Side-chain swaps in a minibinder against a chalcone isomerase domain

The target is a chalcone isomerase domain-containing protein from Simiduia agarivorans.

Target sequence: MGCEKPADLVQVGEGKLRVWGFSIYTATSYRCADTRLGDGSQVQGPFMLSLTYARDIDRNALLDATRDQWQRLGLAKDQGPAWLSALASLWPDVKKGDRLSLFIDRAGQSMFYLNDRRLGEIAEPAFGPAFAAIWLHPDASYQQVRTALLGGS

Starting minibinder: MEIIEAPPYPDEDDLVKKLFERAREEGINPEDAESLERFTDPKTGDFYVIVRLKSGRIVVFRLPPKRQ

In silico complex, binder last:
Amino acid sequence: MGCEKPADLVQVGEGKLRVWGFSIYTATSYRCADTRLGDGSQVQGPFMLSLTYARDIDRNALLDATRDQWQRLGLAKDQGPAWLSALASLWPDVKKGDRLSLFIDRAGQSMFYLNDRRLGEIAEPAFGPAFAAIWLHPDASYQQVRTALLGGS
Amino acid sequence: MEIIEAPPYPDEDDLVKKLFERAREEGINPEDAESLERFTDPKTGDFYVIVRLKSGRIVVFRLPPKRQ
């Protein structure tokens, strides 16, 4: 039948992020058969990205990293402050072993989960692709993770 | 090949937080790092991270023990 919810998606790839030799998280990507990934710069739903953290990360560090990556990539220039404010109300501090997930649905709405618990949603269709681009954009900071998440391993 | 080995920094999560905070203060993006060496001074307990950037610049971080 249709592929409309997180449980319907199949894994595309998995990449481990290490920064300066420190393990940060394992990222895993999921899609429907009809999801178009393209070059990763504007991924459309249904799509899911999960980050399973290897360390405790404070919410403010998550927000700072997001801001820095959007600025580096030239994304979210006008919407970034509002989107960061929304994320600040949704995101917790993450603990080792926590899985923080973004799901972009077929209508372009974004939902965040911590493990299996819904944290909240961001309905603006531009958000999901801009957030996923942090990992998937051709100029993404961690190219080996990008390659793995796009299915190239 | 390590000639001298010092005790590791006792709380790696705290180390990572401090190191990344210091790197941000110095304007160093982690993606700019080409290589990294880490060691602890056995006399003082100070932890050192030596980062070679893609530009060729070398940056040394000194982090005192957490109890300091």

All structures and binding effects here are model predictions, and experiments might show something different.

Round 1. We begin with R24Y, in the binder's first helix. The starting design has no reliable placement on the target, so we cannot say what the arginine touches. The swap is computed to be unfavorable, and the start remains our baseline. The tyrosine version cannot be placed reliably either, leaving no contacts to explain the result.

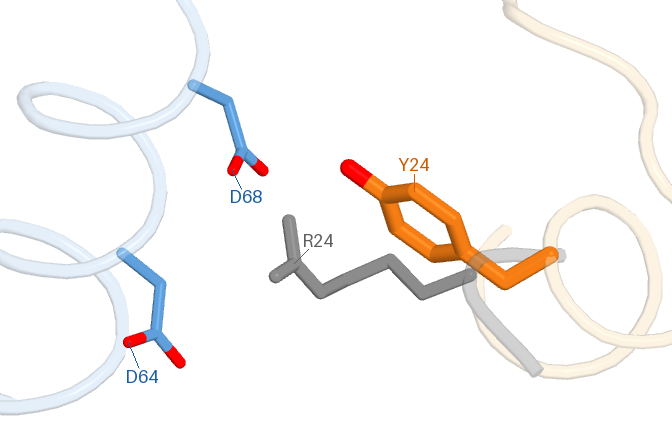
R24Y near target D64 and D68, with the old side chain in gray, the new one in orange and target residues in blue. Each close-up shows one of several predicted models, with close polar atoms joined by dashes; some don't hold up in repeat predictions, and the text doesn't count them.

Round 2. E31P changes a loop glutamate, again with no trustworthy contacts to start from. It is computed to be favorable and becomes the baseline. The binder now settles into a defined position, with the proline against target S141 and Y142. Proline restricts the backbone, so it may hold the loop in a shape that suits this surface.

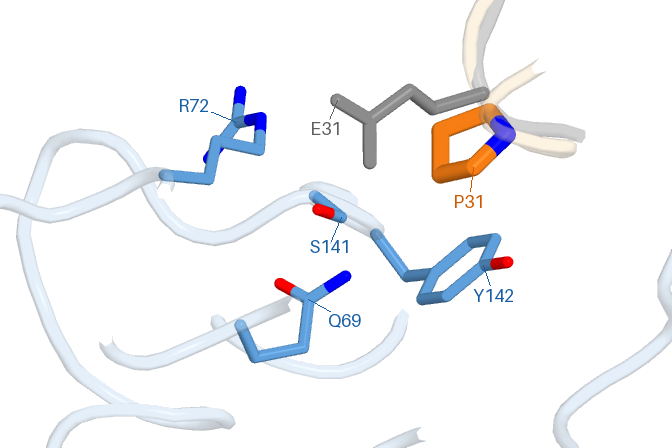
E31P with target Q69, R72, S141 and Y142.

Round 3. P30F/R38N replaces a loop proline that rests on target V19 and W20 and hydrogen-bonds to W20 through its backbone, along with a second-strand arginine lying against target F22. The pair is computed to be unfavorable, and we set it aside. The binder's placement becomes uncertain again. Both swaps disturb contacts with the same stretch of target, so either could be responsible.

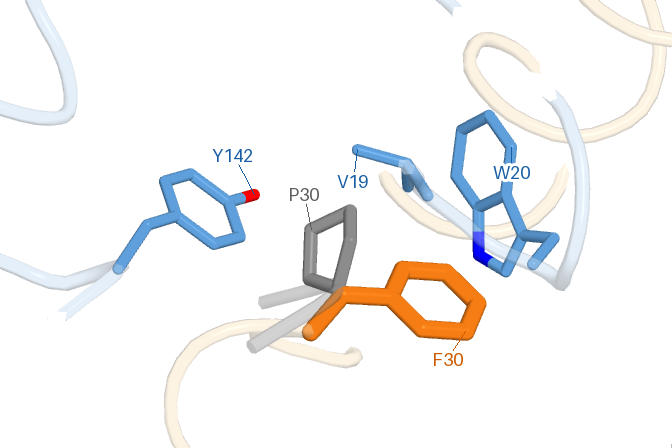
P30F with target V19, W20 and Y142.

Round 4. In N29R/S35L, the loop asparagine only brushes target Q69, R72 and S141, and the second-strand serine has no lasting contact. The computed effect is strongly favorable, and we carry both swaps forward. R29 just grazes target D68 and Q71, while L35 lies against target W20. Binder A33 takes over from P30 in making a backbone hydrogen bond to W20, and binder L36 loses contact with that residue. Binder R38 gains a hydrogen bond to the backbone of target G21, and binder F47 reaches target F22. Leucine covering a tryptophan ring is an appealing explanation, but the swaps are not tested separately.

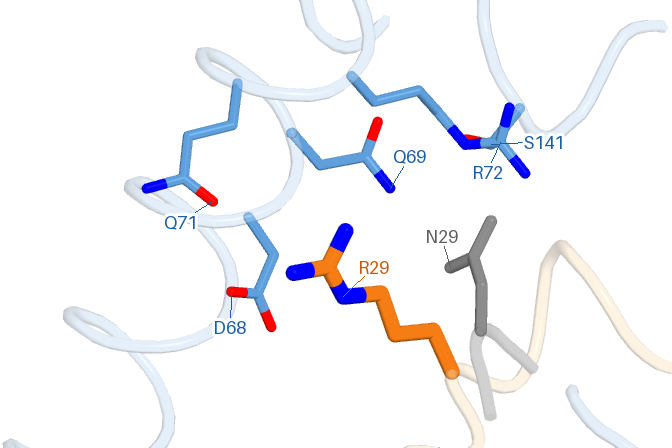
N29R with target D68, Q69, Q71, R72 and S141.

Round 5. K17R alters a first-helix lysine that forms a salt bridge with target D58. The swap is computed to be about neutral, so the lysine stays. Arginine keeps the charge but hardly reaches D58, which suggests that this bridge contributes little.

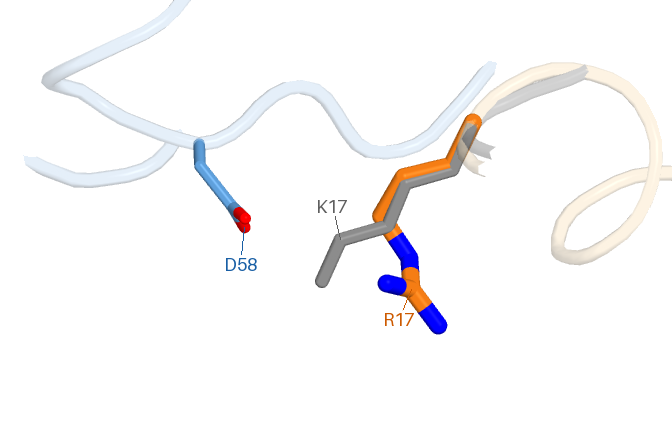
K17R with target D58.

Round 6. Next comes V16W/F47M. The helix valine sits against target F22 and R55, and the third-strand phenylalanine also meets F22. Together they are computed to be strongly unfavorable, and we keep neither. W16 extends to target I57, but M47 has no lasting contact, and binder E12 loses its salt bridge to R55. The bulky tryptophan may displace its neighbors, or F22 may need its aromatic partner.

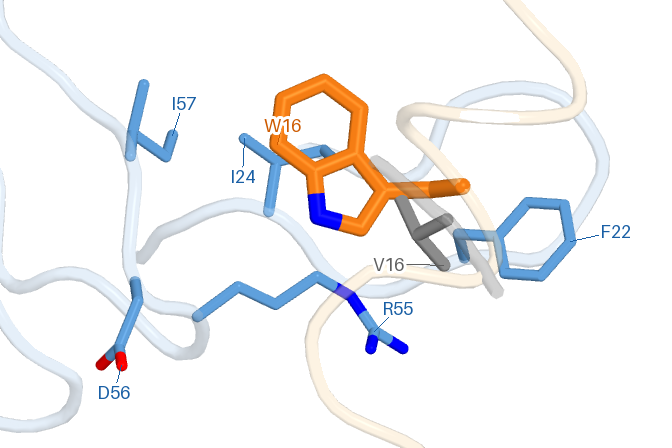
V16W with target F22, I24, R55, D56 and I57.

Round 7. P10E/P30I/T40R changes three positions. Loop P10 and strand T40 have no persistent target contact, while P30 lies against target V19 and W20. The combination is computed to be favorable and gives us a new baseline. Of the new residues, only I30 steadily touches the target, at W20, and binder E21 now sits near the like-charged target D58. Isoleucine may suit the tryptophan ring, but the contacts do not clearly explain the gain or single out one swap.

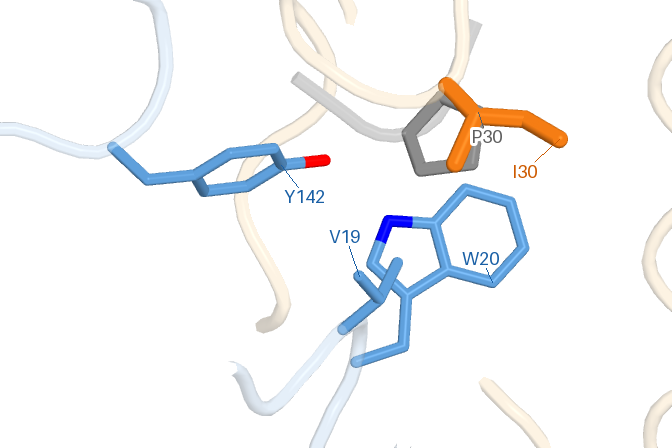
P30I with target V19, W20 and Y142.

Round 8. D13L replaces a helix aspartate that forms salt bridges with target R55 and K96. It is computed to be strongly unfavorable, and the baseline holds. Leucine touches R55 but cannot pair with its charge, and neighboring binder E12 loses its own R55 bridge and its contact with target F22. This positive patch probably needs an acidic partner.

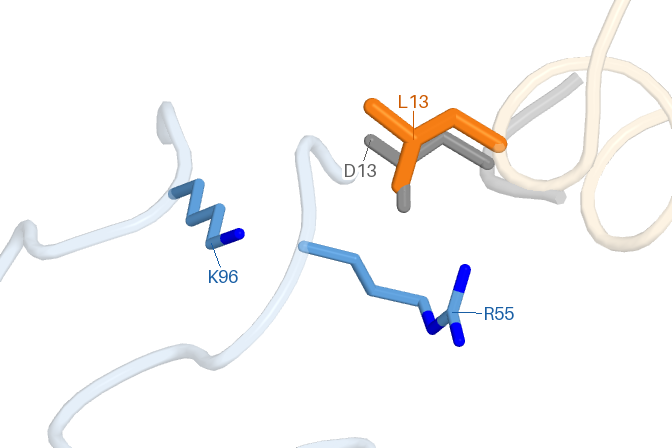
D13L with target R55 and K96.

Round 9. E12G/K17H/D32N changes binder residues that bridge to target R55, D58 and R72, respectively; E12 also leans on target F22. The set is computed to be unfavorable and goes no further. G12 scarcely touches R55, H17 only skims target D58 and A61, and N32 has no stable contact. Lost charge pairing is the likely cost, and glycine may also loosen the helix. Round 5 makes the D58 bridge the least likely culprit.

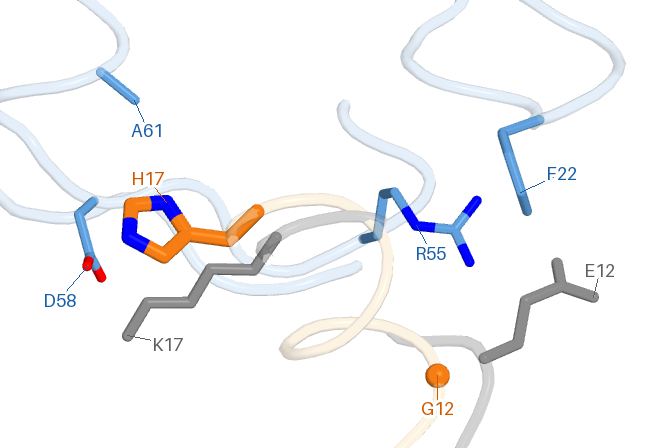
E12G and K17H with target F22, R55, D58 and A61.

Round 10. V51W enlarges a third-strand valine that touches target W20. The computed effect is unfavorable, so we keep valine. The new ring still meets W20, but binder V49 and F61 no longer do. Binder D32 also loses its bridge to target R72, although R29 gains a bridge to target D68 and a hydrogen bond to Q71. One large side chain seems to crowd out a well-fitted group.

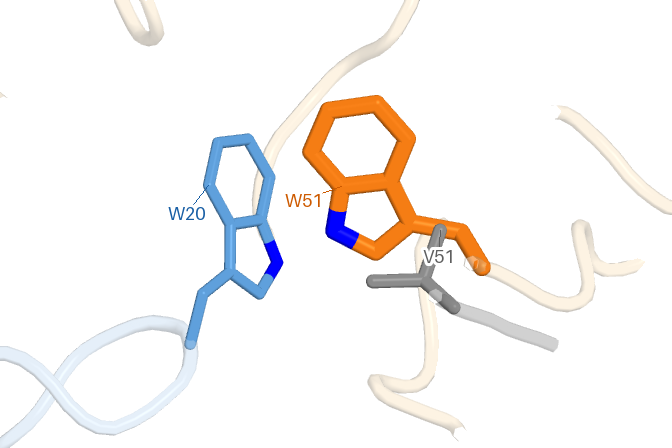
V51W with target W20.

Round 11. Now consider E12F/P31K/R38K. E12 meets target F22 and bridges to R55, P31 lightly touches target Q69, S141 and Y142, and R38 lies along target G21 and F22, hydrogen-bonding to the G21 backbone. This trio is computed to be strongly unfavorable and is dropped. F12 keeps the F22 contact without the bridge, K31 grazes target R72 and Y142, and K38 keeps the hydrogen bond but approaches the positive target R18. The bridges from binder K17 and D32 also disappear. Poorer charge matching and a looser loop could both contribute.

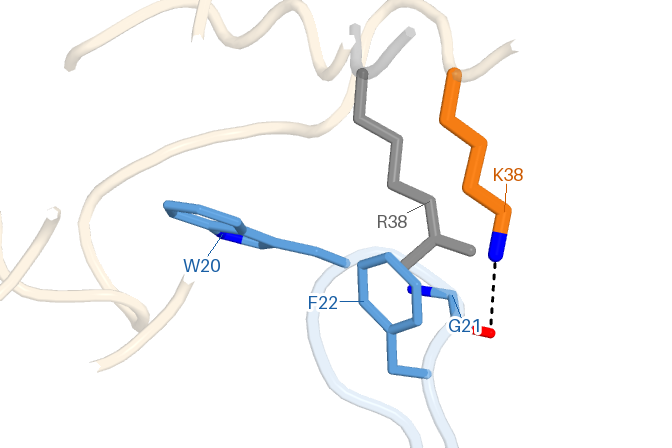
R38K with target W20, G21 and F22.

Round 12. D13E/R29T changes the aspartate paired with target R55 and K96, and the arginine that brushes target D68, Q71 and R72. The pair is computed to make little difference, and the baseline stands. E13 bridges to R55 alone, while T29 has no steady partner. Set beside round 8, this suggests that negative charge near R55 matters more than the K96 bridge or the light contacts at position 29.

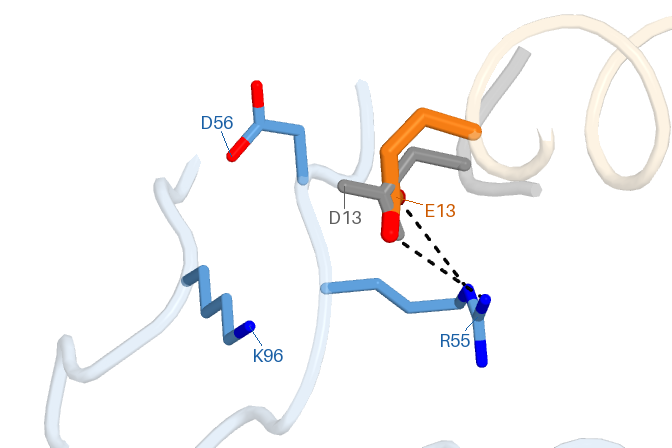
D13E with target R55, D56 and K96.

Round 13. R38K now comes alone, replacing the arginine that lies along target G21 and F22 and bonds to the G21 backbone. It is computed to be essentially neutral and is not adopted. Lysine keeps touching both residues without the hydrogen bond, and binder D13 loses its K96 bridge. Those bonds appear dispensable, and round 11's loss more likely involves the swaps at 12 or 31.

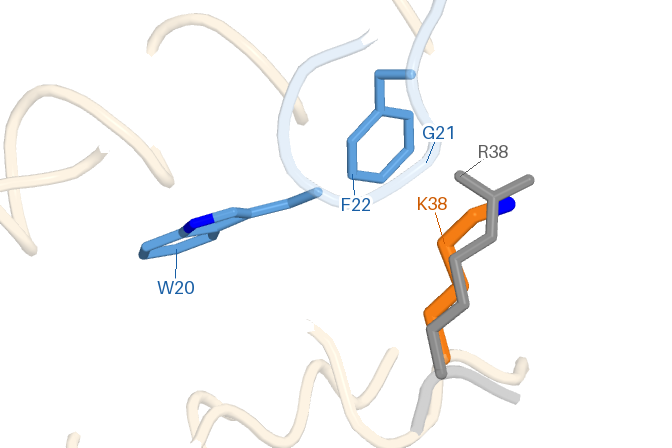
R38K with target W20, G21 and F22.

Round 14. F20W/P31L changes the helix phenylalanine resting on target V19, W20 and I24, and the proline at the edge of target Q69, S141 and Y142. The computed result is unfavorable, leaving the baseline in place. The binder's new tryptophan keeps the same partners, and L31 settles against target D68 and Q69. However, binder A23 loses target W20, D32 loses its R72 bridge, and binder K54 approaches that positive arginine. Extra bulk or a reshaped loop may be the cause.

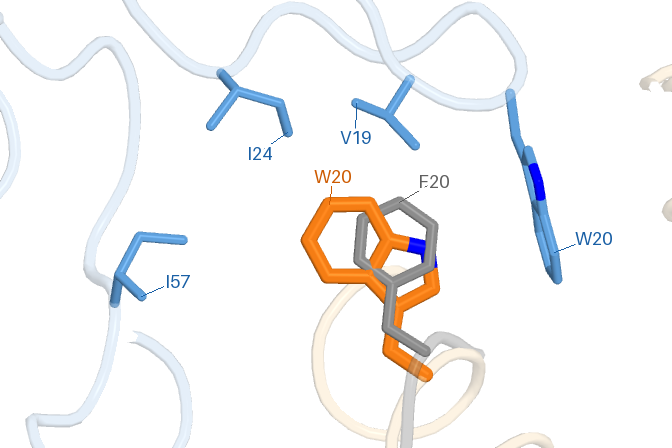
F20W with target V19, W20, I24 and I57.

Round 15. L35H/R38N changes the second strand, where L35 covers target W20 and R38 engages target G21 and F22. The effect is computed to be roughly neutral, and neither swap is kept. H35 still lies against W20, and both new side chains hydrogen-bond to its backbone, perhaps offsetting the loss of binder A33's bond and the arginine's contacts. Asparagine is tolerated in this setting, which hints that P30F was the trouble in round 3.

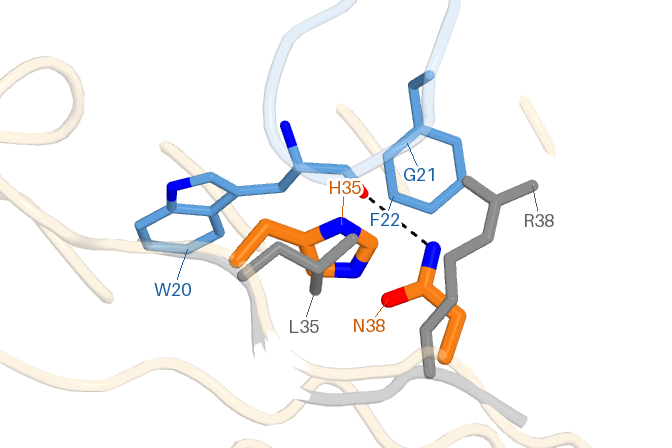
R38N and L35H with target W20, G21 and F22.

Round 16. L19K replaces a helix leucine that touches both target W20 and F22. This single swap is computed to be strongly unfavorable, and leucine stays. Lysine reaches the same residues, so the contacts alone do not explain the drop. The likely cost is burying a charge in a hydrophobic spot.

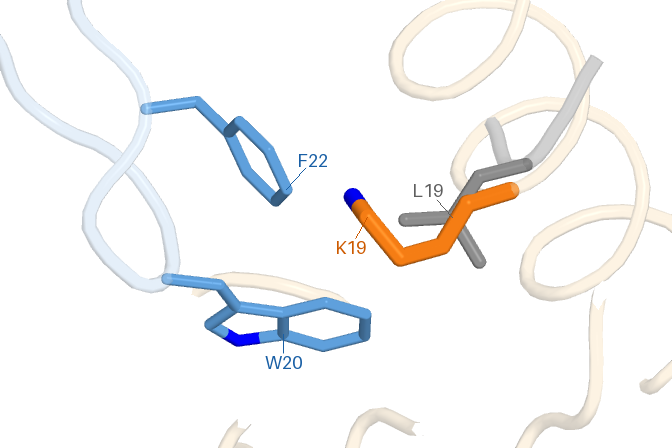
L19K with target W20 and F22.

Round 17. In E12D/L15N/A33L, helix residues E12 and L15 both touch target F22, and E12 bridges to R55. Loop residue A33 sits against target W20 and bonds to it through its backbone. The set is computed to be strongly unfavorable and is discarded. The binder no longer has a dependable position on the target. A shorter acid, a polar group beside F22 or crowding at W20 could each be responsible.

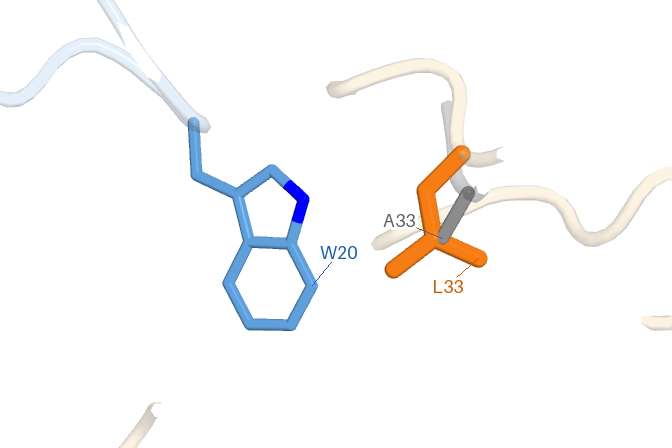
A33L with target W20.

The best design overall is the baseline from round 7, carrying P10E/N29R/P30I/E31P/S35L/T40R. It is computed to be far more favorable than the start, with a confidently modelled interface.

Final sequence: MEIIEAPPYEDEDDLVKKLFERAREEGIRIPDAELLERFRDPKTGDFYVIVRLKSGRIVVFRLPPKRQ

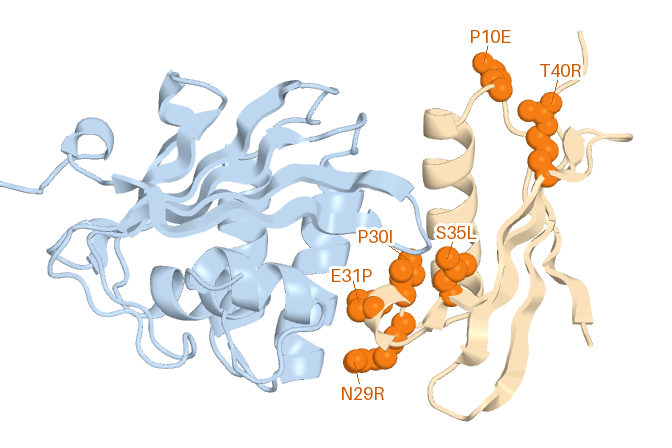
The final complex, with the target in pale blue, the binder in pale orange and side chains that differ from the start as orange spheres.

So what does this target want? The predictions favor a close hydrophobic fit around its loop residue W20 and nearby F22. Binder L19, F20, A23, I30, A33, L35, V49, V51 and F61 surround W20, while L15, V16, L19 and F47 meet F22. Beside this core, they favor acids at binder 12 and 13, facing target R55, and a loop with proline at 31 and D32 paired with target R72. The evidence for 12 and 32 comes from combined swaps or indirect losses. Positions 17, 29, 35 and 38 appear more forgiving.

The clearest things to avoid, by these predictions, are a positive charge at 19, a hydrophobic residue replacing the acid at 13, and tryptophan at 51. Extra bulk at 16, 20 or 33 is also suspect, though it is only tested alongside other swaps.